The target is an antibiotic biosynthesis monooxygenase from Euryarchaeota.

Target sequence: MIREGVIFAFGYFTVNAGREEQFLEKWQQFAQWTLNHAKGARWMYIVRDNDDPRLFVAFGPWESQESIAEWRQSSKFRAAFAELSALCDRIEEGTMTEVNHVKR

Starting nanobody, numbered sequentially along the chain: QVQLQESGGGLVQAGGSLRLSCAASGRTDSLKEMGWFRQAPGKEREFVAAINLFGDVTYDADSVKGRFAISRDNAKNTVYLQMNSLKPEDTAVYYCAALRAYYKDVKEENVDYWGQGTQVTVSS

Predicted structure:
Amino acid sequence: MIREGVIFAFGYFTVNAGREEQFLEKWQQFAQWTLNHAKGARWMYIVRDNDDPRLFVAFGPWESQESIAEWRQSSKFRAAFAELSALCDRIEEGTMTEVNHVKR
Amino acid sequence: QVQLQESGGGLVQAGGSLRLSCAASGRTDSLKEMGWFRQAPGKEREFVAAINLFGDVTYDADSVKGRFAISRDNAKNTVYLQMNSLKPEDTAVYYCAALRAYYKDVKEENVDYWGQGTQVTVSS
Repeated sequence: MIREGVIFAFGYFTVNAGREEQFLEKWQQFAQWTLNHAKGARWMYIVRDNDDPRLFVAFGPWESQESIAEWRQSSKFRAAFAELSALCDRIEEGTMTEVNHVKR
Repeated sequence: QVQLQESGGGLVQAGGSLRLSCAASGRTDSLKEMGWFRQAPGKEREFVAAINLFGDVTYDADSVKGRFAISRDNAKNTVYLQMNSLKPEDTAVYYCAALRAYYKDVKEENVDYWGQGTQVTVSS
């Protein structure tokens, strides 16, 4: 069992040209629901690529791989994914484990 | 890795029906989309249908719209292609495809895993 590193959920989104604002509104609504209701979600960021304004990366730490799996199987996740995918040309998502970090 | 196993191909009379199945095994939690391509003799492999594995949204090529339906079994990593009103021009090797990302328009170069293919022959 690996418990040294923080587990992150990641999403990479290529949004339909001209649909970026609508995508962000839907993403924000789903992210807020996740933080309020999903077990193990801690915080979430979404960032946009400085060179291609259609590319977004969302990420955040979770308490465990199991909590991410439960979230992904929820009816709310499935409904949100359908809404977000309708606004995207491509979505890639997965989990990653922290292998190192530094602080001041 | 992911392995794909097709079944259900065969010979059928025009106007008939077949159901193809594709079972995925291995690291299937990485899969986001599955679907079918087909290749007729002397032609390029072409898209037939795909299904998003989280939202169950389906997409099908114009040439099969209304005749073919893709679906999946939620409890298993298996997708199905129900083929109705079959025509001789549907004769091809049908390949299961699996993708680790969602694509609005699935293309051959986007496919991460292929099955071995199953022959469908529609006689007139």

All structures and binding effects described here are predicted by computation, and none has been measured.

## Variant 1

D56N+A101S+Y102L is predicted to bind much worse than the starting nanobody, which remains the working design. In the binder's CDR3 loop, Ala101 rests against target Glu92, while Tyr102 touches target Ser85, Arg90 and Ile91 and forms a backbone-to-backbone hydrogen bond with Ile91. Binder Asp56, in CDR2, has no lasting contact. The variant cannot be placed reliably on the target. Losing the tyrosine ring may matter, but the substitutions cannot be judged separately.

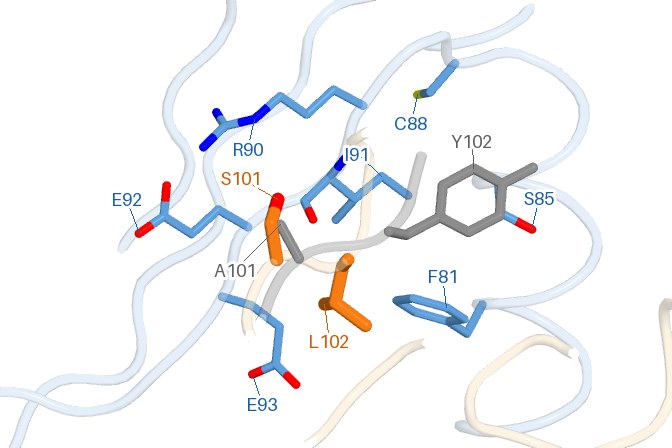
Y102L and A101S overlaid on the earlier pose near target Ser85, Arg90, Ile91 and Glu92, with old side chains gray, new ones orange and target residues blue. Only one of the repeated predictions is pictured each time, with dashes for its possible hydrogen bonds; the text counts only contacts that most of the models share.

## Variant 2

G55S is predicted to boost binding greatly and becomes the working design. Gly55, in CDR2, only grazes target Arg78 and Ala82, and the serine makes no steady contact, so the benefit looks indirect. Binder Lys32, already salt-bridged to target Glu93, gains a hydrogen bond to its backbone. Binder Phe54 now leans on target Arg78, and binder Ala101 on target Arg90, although binder Asn52 leaves target Phe81 and binder Tyr102 leaves target Ser85. Serine is less flexible than glycine and may steady the loop.

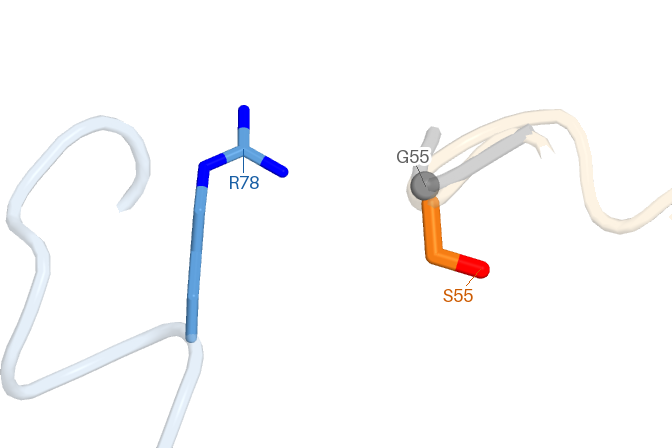
G55S near target Arg78, with the old binder overlaid on the new pose.

## Variant 3

With R100F+A101L+Y102M, the modelled interaction gets much weaker, and the substitutions are dropped. In the working design, binder Arg100 just brushes target Glu92, and binder Ala101 lies against target Arg90 and Glu92. Binder Tyr102 sits against target Phe81, Ile91 and Glu93, hydrogen-bonding to Glu93 as well as the Ile91 backbone. No dependable pose emerges, perhaps because the larger leucine crowds the surface or methionine cannot stand in for the ring.

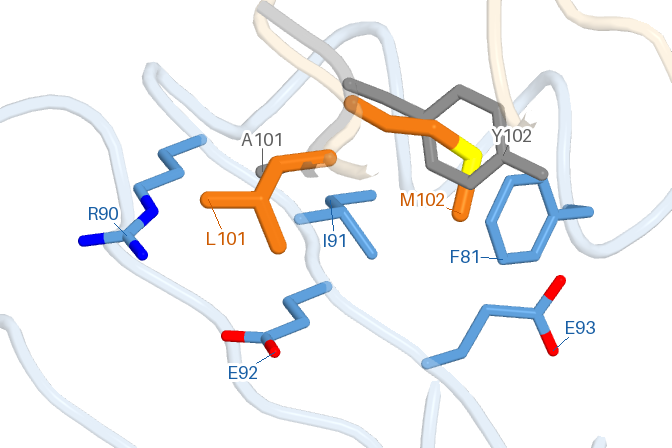
Y102M and A101L beside target Phe81, Arg90, Ile91, Glu92 and Glu93.

## Variant 4

F54W is predicted to diminish binding, so phenylalanine stays. Binder Phe54 nestles among Arg72, Phe77, Arg78 and Phe81 on the target's helices, where a ring can meet both aromatic faces and the greasy stems of the arginines. Tryptophan keeps the phenylalanine contacts but loses the arginines. Despite some new packing elsewhere, binder Lys32 also loses its salt bridge and hydrogen bond to target Glu93. The larger ring probably seats the binder differently.

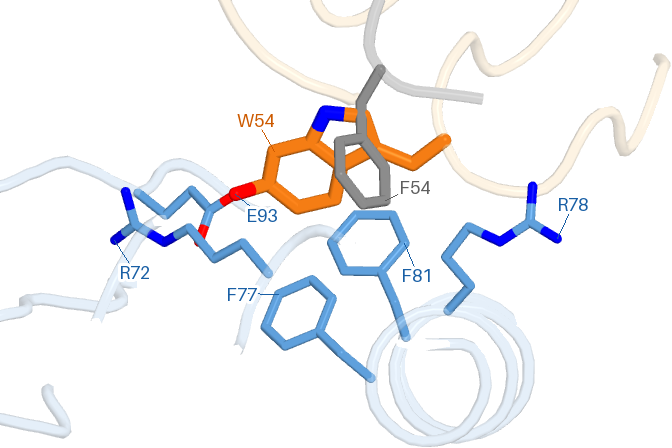
F54W among target Arg72, Phe77, Arg78 and Phe81.

## Variant 5

F54L+Y102I+K104I is predicted to bind far worse and is set aside. It removes the binder's rings at 54 and 102, which both touch target Phe81. It also replaces CDR3 residue Lys104, which lies against target Asp89 and pairs with its backbone. Isoleucine could in principle keep that backbone bond, but the pose is too uncertain to show which contacts survive.

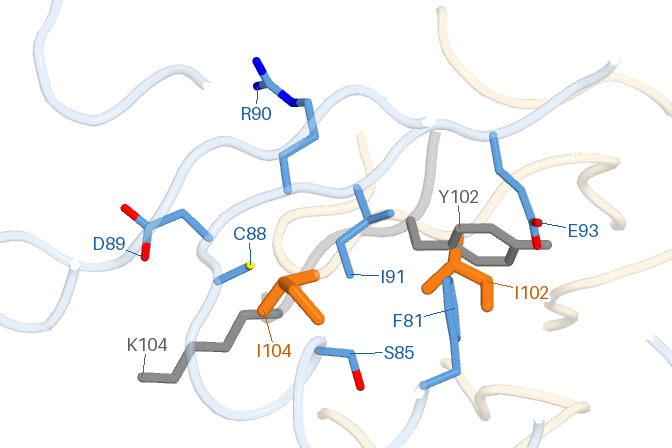
Y102I and K104I near target Phe81, Asp89, Ile91 and Glu93.

## Variant 6

Y103S alone makes the modelled interaction much weaker and is not kept. Binder Tyr103, in CDR3, lies along Arg90 on a target strand and hydrogen-bonds to it. The serine variant has no trustworthy pose. Serine still has a hydroxyl, but it probably lacks the reach to use it here, and it offers no ring for the arginine to lie against.

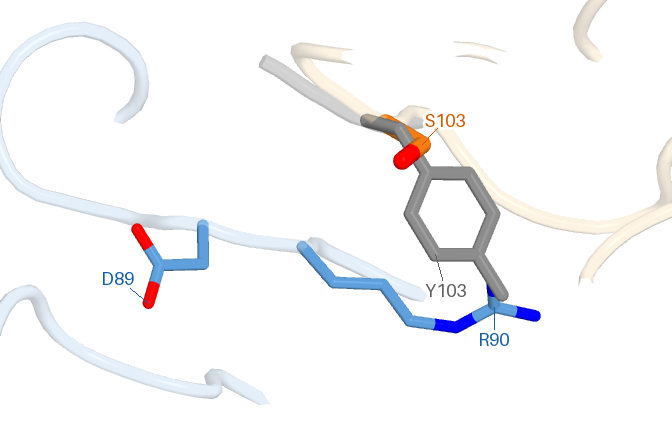
Y103S beside target Asp89 and Arg90.

## Variant 7

Predicted binding falls with F54I+S55T+Y102F, leaving the working design unchanged. Binder Ile54 retains only target Phe81 from the old helical contacts, while binder Thr55 picks up target Phe81 and Ala82. Binder Phe102 keeps the backbone bond to target Ile91 and touches target Ser85, but loses target Phe81 and, having no hydroxyl, the hydrogen bond to target Glu93. Losses at either 54 or 102 could account for the decline.

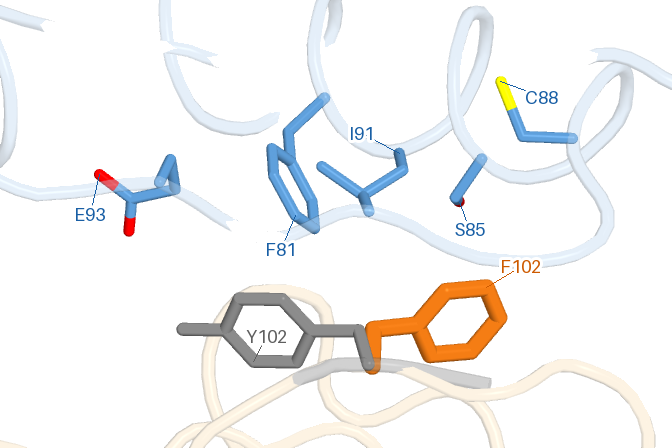
Y102F near target Phe81, Ser85, Ile91 and Glu93.

## Variant 8

F54N is predicted to diminish binding sharply and is discarded. Binder Asn54 still touches target Phe77 and Phe81 and adds a hydrogen bond to target Glu93, but no longer lies against either arginine. Binder Tyr102 loses target Phe81 and its own hydrogen bond to Glu93, and binder Lys32 comes close to the similarly charged target Arg72. A small polar side chain seems a poor substitute for a ring here, even when it finds a hydrogen-bond partner.

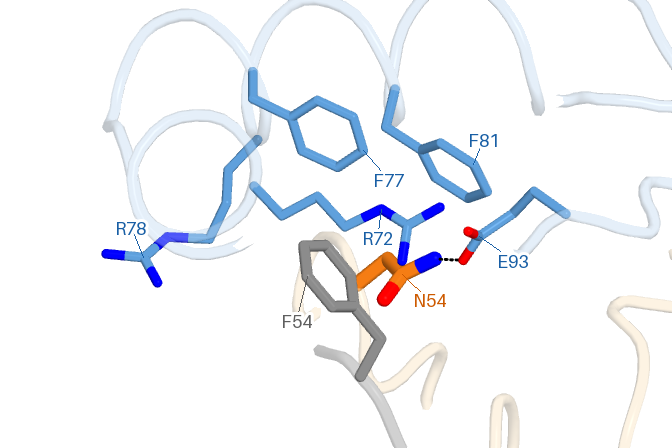
F54N among target Phe77, Phe81 and Glu93.

## Variant 9

F54L, this time alone, is predicted to bind much worse, and Phe54 is retained. Binder Leu54 touches target Phe81 and Glu93 and makes a backbone hydrogen bond to target Arg78, but gives up target Arg72 and Phe77. Binder Tyr102 again loses target Phe81 and its hydrogen bond to Glu93. A new salt bridge from binder Asp56 to target Arg78 does not compensate. Hydrophobicity alone appears insufficient at 54, where a flat ring may fit better.

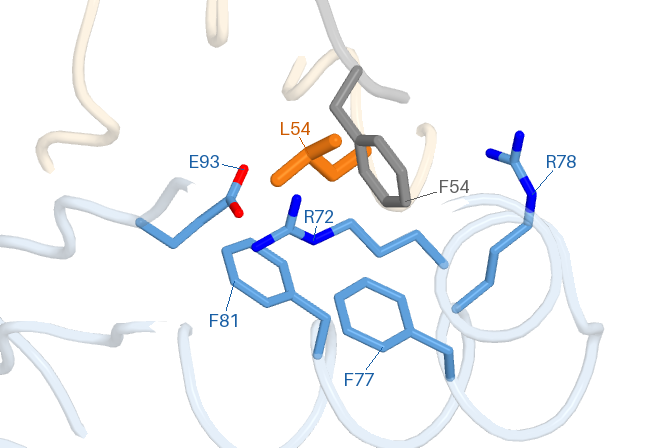
F54L among target Arg72, Phe77, Arg78, Phe81 and Glu93.

## Variant 10

The modelled interaction gets far weaker with S30G+K32F+K107T, so none of these is carried forward. Binder Ser30, in CDR1, and Lys107, in CDR3, have no steady target contacts. Binder Lys32, also in CDR1, engages target Glu93 through packing, a salt bridge and a hydrogen bond. Phenylalanine cannot supply that charge, but with no reliable pose, its bulk or the other substitutions could equally be responsible.

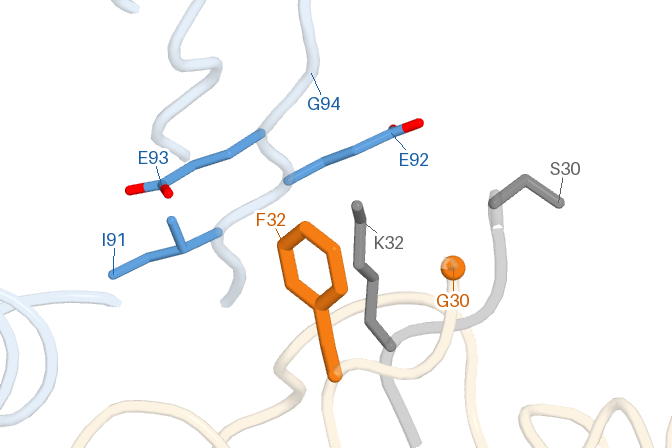
K32F and S30G near target Ile91, Glu92 and Glu93.

## Variant 11

F54D+Y102F+Y103L is predicted to diminish binding severely and is dropped. It puts a charge where the binder's Phe54 meets target Phe77 and Phe81, and removes the hydroxyls that Tyr102 and Tyr103 offer to target Glu93 and Arg90. Aspartate might pair with the nearby target arginines, but no credible pose appears in which it does.

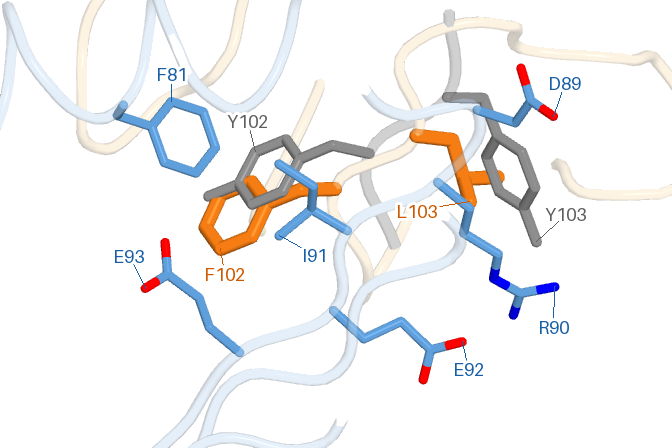
Y102F and Y103L near target Phe81, Arg90, Ile91 and Glu93.

## Variant 12

F54W+Y102N+Y103W is predicted to bind much worse, and the working design stands. The variant's placement is uncertain. Tryptophan at binder position 54 is already unfavorable alone. Asn102 offers less surface to target Phe81 and Ile91, and Trp103, although aromatic, lacks the hydroxyl that tyrosine presents to target Arg90. Any of these may contribute.

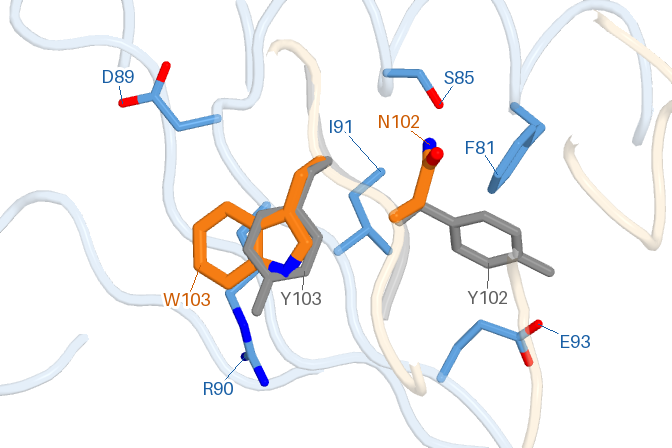
Y102N and Y103W overlaid on the earlier pose near target Phe81, Arg90, Ile91 and Glu93.

## Variant 13

Y102R causes a large drop in predicted binding and is not adopted. Arginine might seem a good partner for target Glu93, yet the variant finds no convincing pose. Binder Tyr102 also covers the hydrophobic target residues Phe81 and Ile91, and a flexible, charged side chain probably fills that space poorly. Because this substitution comes alone, it shows that the side chain matters here, even though the bond to Ile91 uses only backbone atoms.

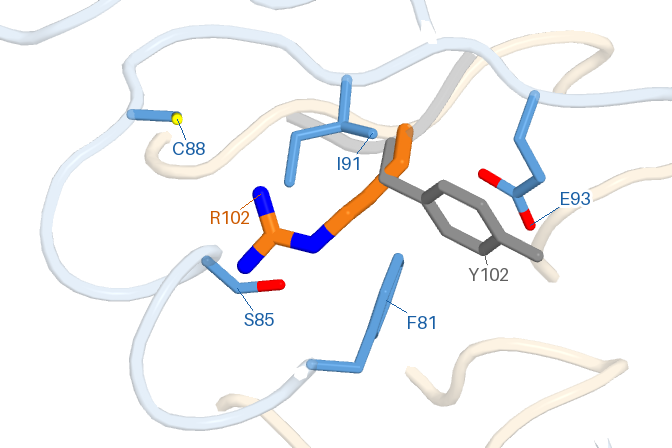
Y102R beside target Phe81, Ile91 and Glu93.

## Variant 14

With Y103F, the modelled interaction gets much weaker, so tyrosine stays. The binder's ring still lies against target Arg90, but the hydrogen bond is gone. Only a hydroxyl has been removed, which points to that bond as important. Taken with Y103S, this suggests that position 103 needs a hydroxyl held out at the end of a ring.

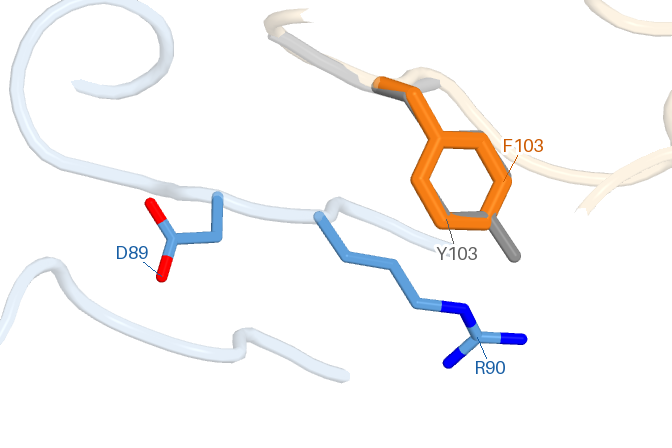
Y103F beside target Asp89 and Arg90.

## Variant 15

F54V+Y102H+Y103A is predicted to bind far worse and is left behind. Each substitution shrinks an aromatic binder residue, and no pose can be trusted. Valine offers less surface to the target's helices, histidine has less reach toward target Glu93, and alanine cannot reproduce the hydrogen bond to target Arg90. The result agrees with the single substitutions at these positions without showing which loss dominates.

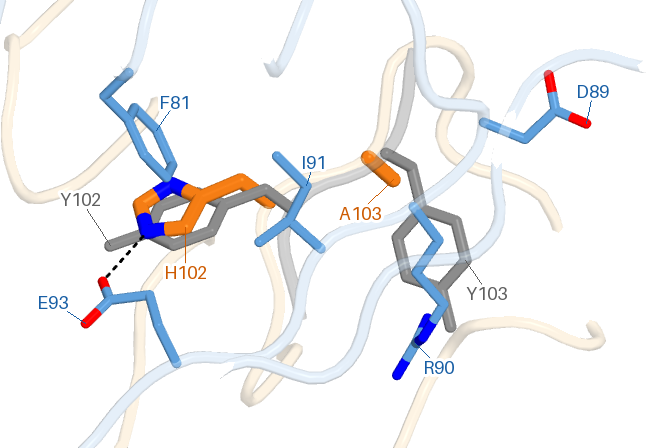
Y102H and Y103A near target Phe81, Arg90, Ile91 and Glu93.

## Variant 16

Predicted binding drops steeply with A101F+Y102I+K104G, and the working design is unchanged. All of these lie in the stretch of CDR3 that runs along target Asp89 to Glu92. Binder Phe101 adds bulk where alanine fits closely, Ile102 removes the ring, and Gly104 may loosen the backbone that pairs with target Asp89. Without a reliable pose, these remain possibilities.

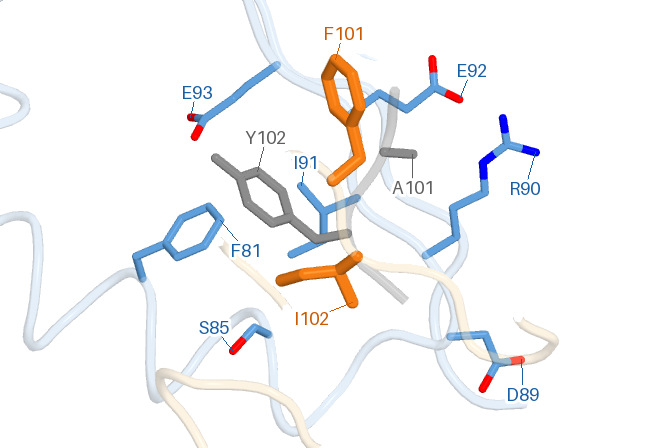
Y102I and A101F near target Phe81, Arg90, Ile91 and Glu92.

## Variant 17

F54Y is predicted to boost binding and joins Ser55 in the working design. The pose shifts, and the binder's ring now meets target Arg78, Phe81 and Ala82, leaving Arg72 and Phe77. Binder Lys32 gains contact with target Phe81, binder Ser55 reaches target Ala82, and binder Asn52 hydrogen-bonds to target Ser85. The hydrogen bonds from binder Lys32 and Tyr102 to target Glu93 are lost. The new hydroxyl has no evident partner, so the gain may come from reseating the interface while keeping a ring of similar size.

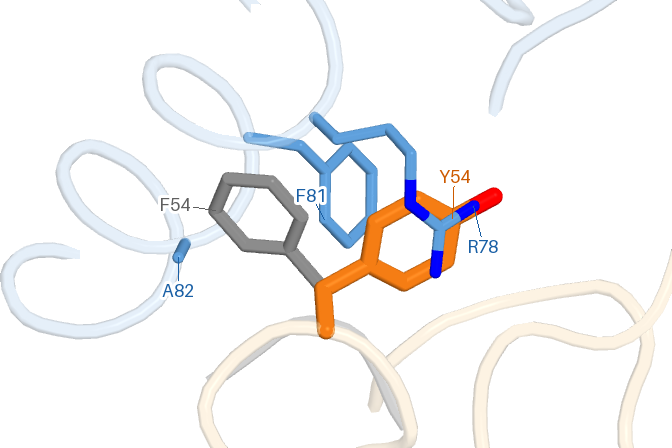
F54Y near target Arg78, Phe81 and Ala82, with the old binder overlaid on the new pose.

## Variant 18

K32I+E33Q+N52D makes the modelled interaction stronger, and all are carried forward. In CDR1, Ile32 rests against target Glu92 and Glu93, giving up the lysine's salt bridge and its contact with target Phe81. Binder Gln33, like the glutamate before it, has no steady contact. In CDR2, Asp52 trades the hydrogen bond to target Ser85 for contact with target Phe81. Binder Tyr54 moves from target Arg78 and Ala82 to Arg72 and Phe77, and binder Tyr102 hydrogen-bonds to the backbone of target Ser85. No single substitution can be credited, but the salt bridge is evidently dispensable in this combination.

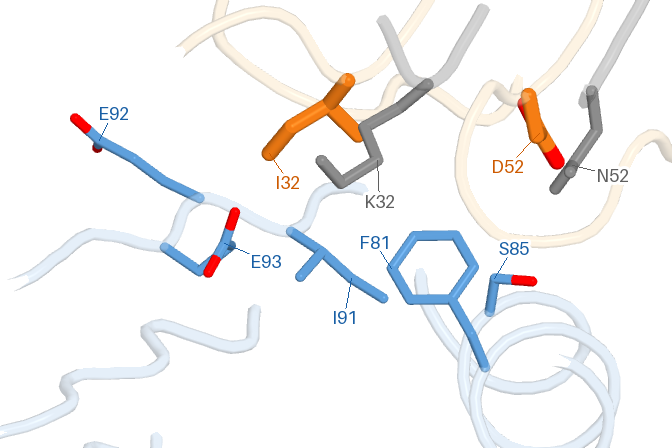
K32I and N52D near target Phe81, Ser85, Glu92 and Glu93.

## What the predictions favor

The best design overall carries K32I+E33Q+N52D+F54Y+G55S. It has a confidently modelled interface and is predicted to bind far better than the starting nanobody.

Final sequence: QVQLQESGGGLVQAGGSLRLSCAASGRTDSLIQMGWFRQAPGKEREFVAAIDLYSDVTYDADSVKGRFAISRDNAKNTVYLQMNSLKPEDTAVYYCAALRAYYKDVKEENVDYWGQGTQVTVSS

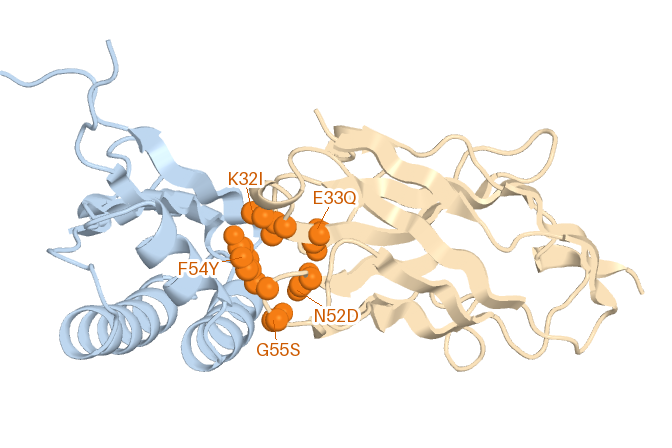
The final complex, with the target pale blue, the binder pale orange and side chains that differ from the start shown as orange spheres.

Along the target's strand, the predictions favor a CDR3 whose backbone pairs with Ile91 through binder position 102 and with Asp89 through position 104. They favor tyrosine at 102, spanning target Phe81, Ser85 and Ile91, and tyrosine at 103, giving target Arg90 both a ring and a hydrogen bond. Every variant that alters either tyrosine is predicted to bind worse. Ala101 and Lys104 are changed only alongside Tyr102, so their own requirements remain open.

On the target's helices, Phe81 is the hub, touched by binder positions 52, 54, 55 and 102. Position 54 does best with tyrosine, followed by phenylalanine. In the final design, Tyr54 covers target Arg72, Phe77 and Phe81 and hydrogen-bonds to target Glu93. Serine is favored over glycine at 55, while Ile32, Gln33 and Asp52 are supported only as a set.

The predictions argue against tryptophan, leucine or asparagine at binder position 54, arginine at 102, and loss of either the ring or the hydroxyl at 103. A new hydrogen bond or salt bridge does not appear to make up for losing a well-seated aromatic side chain.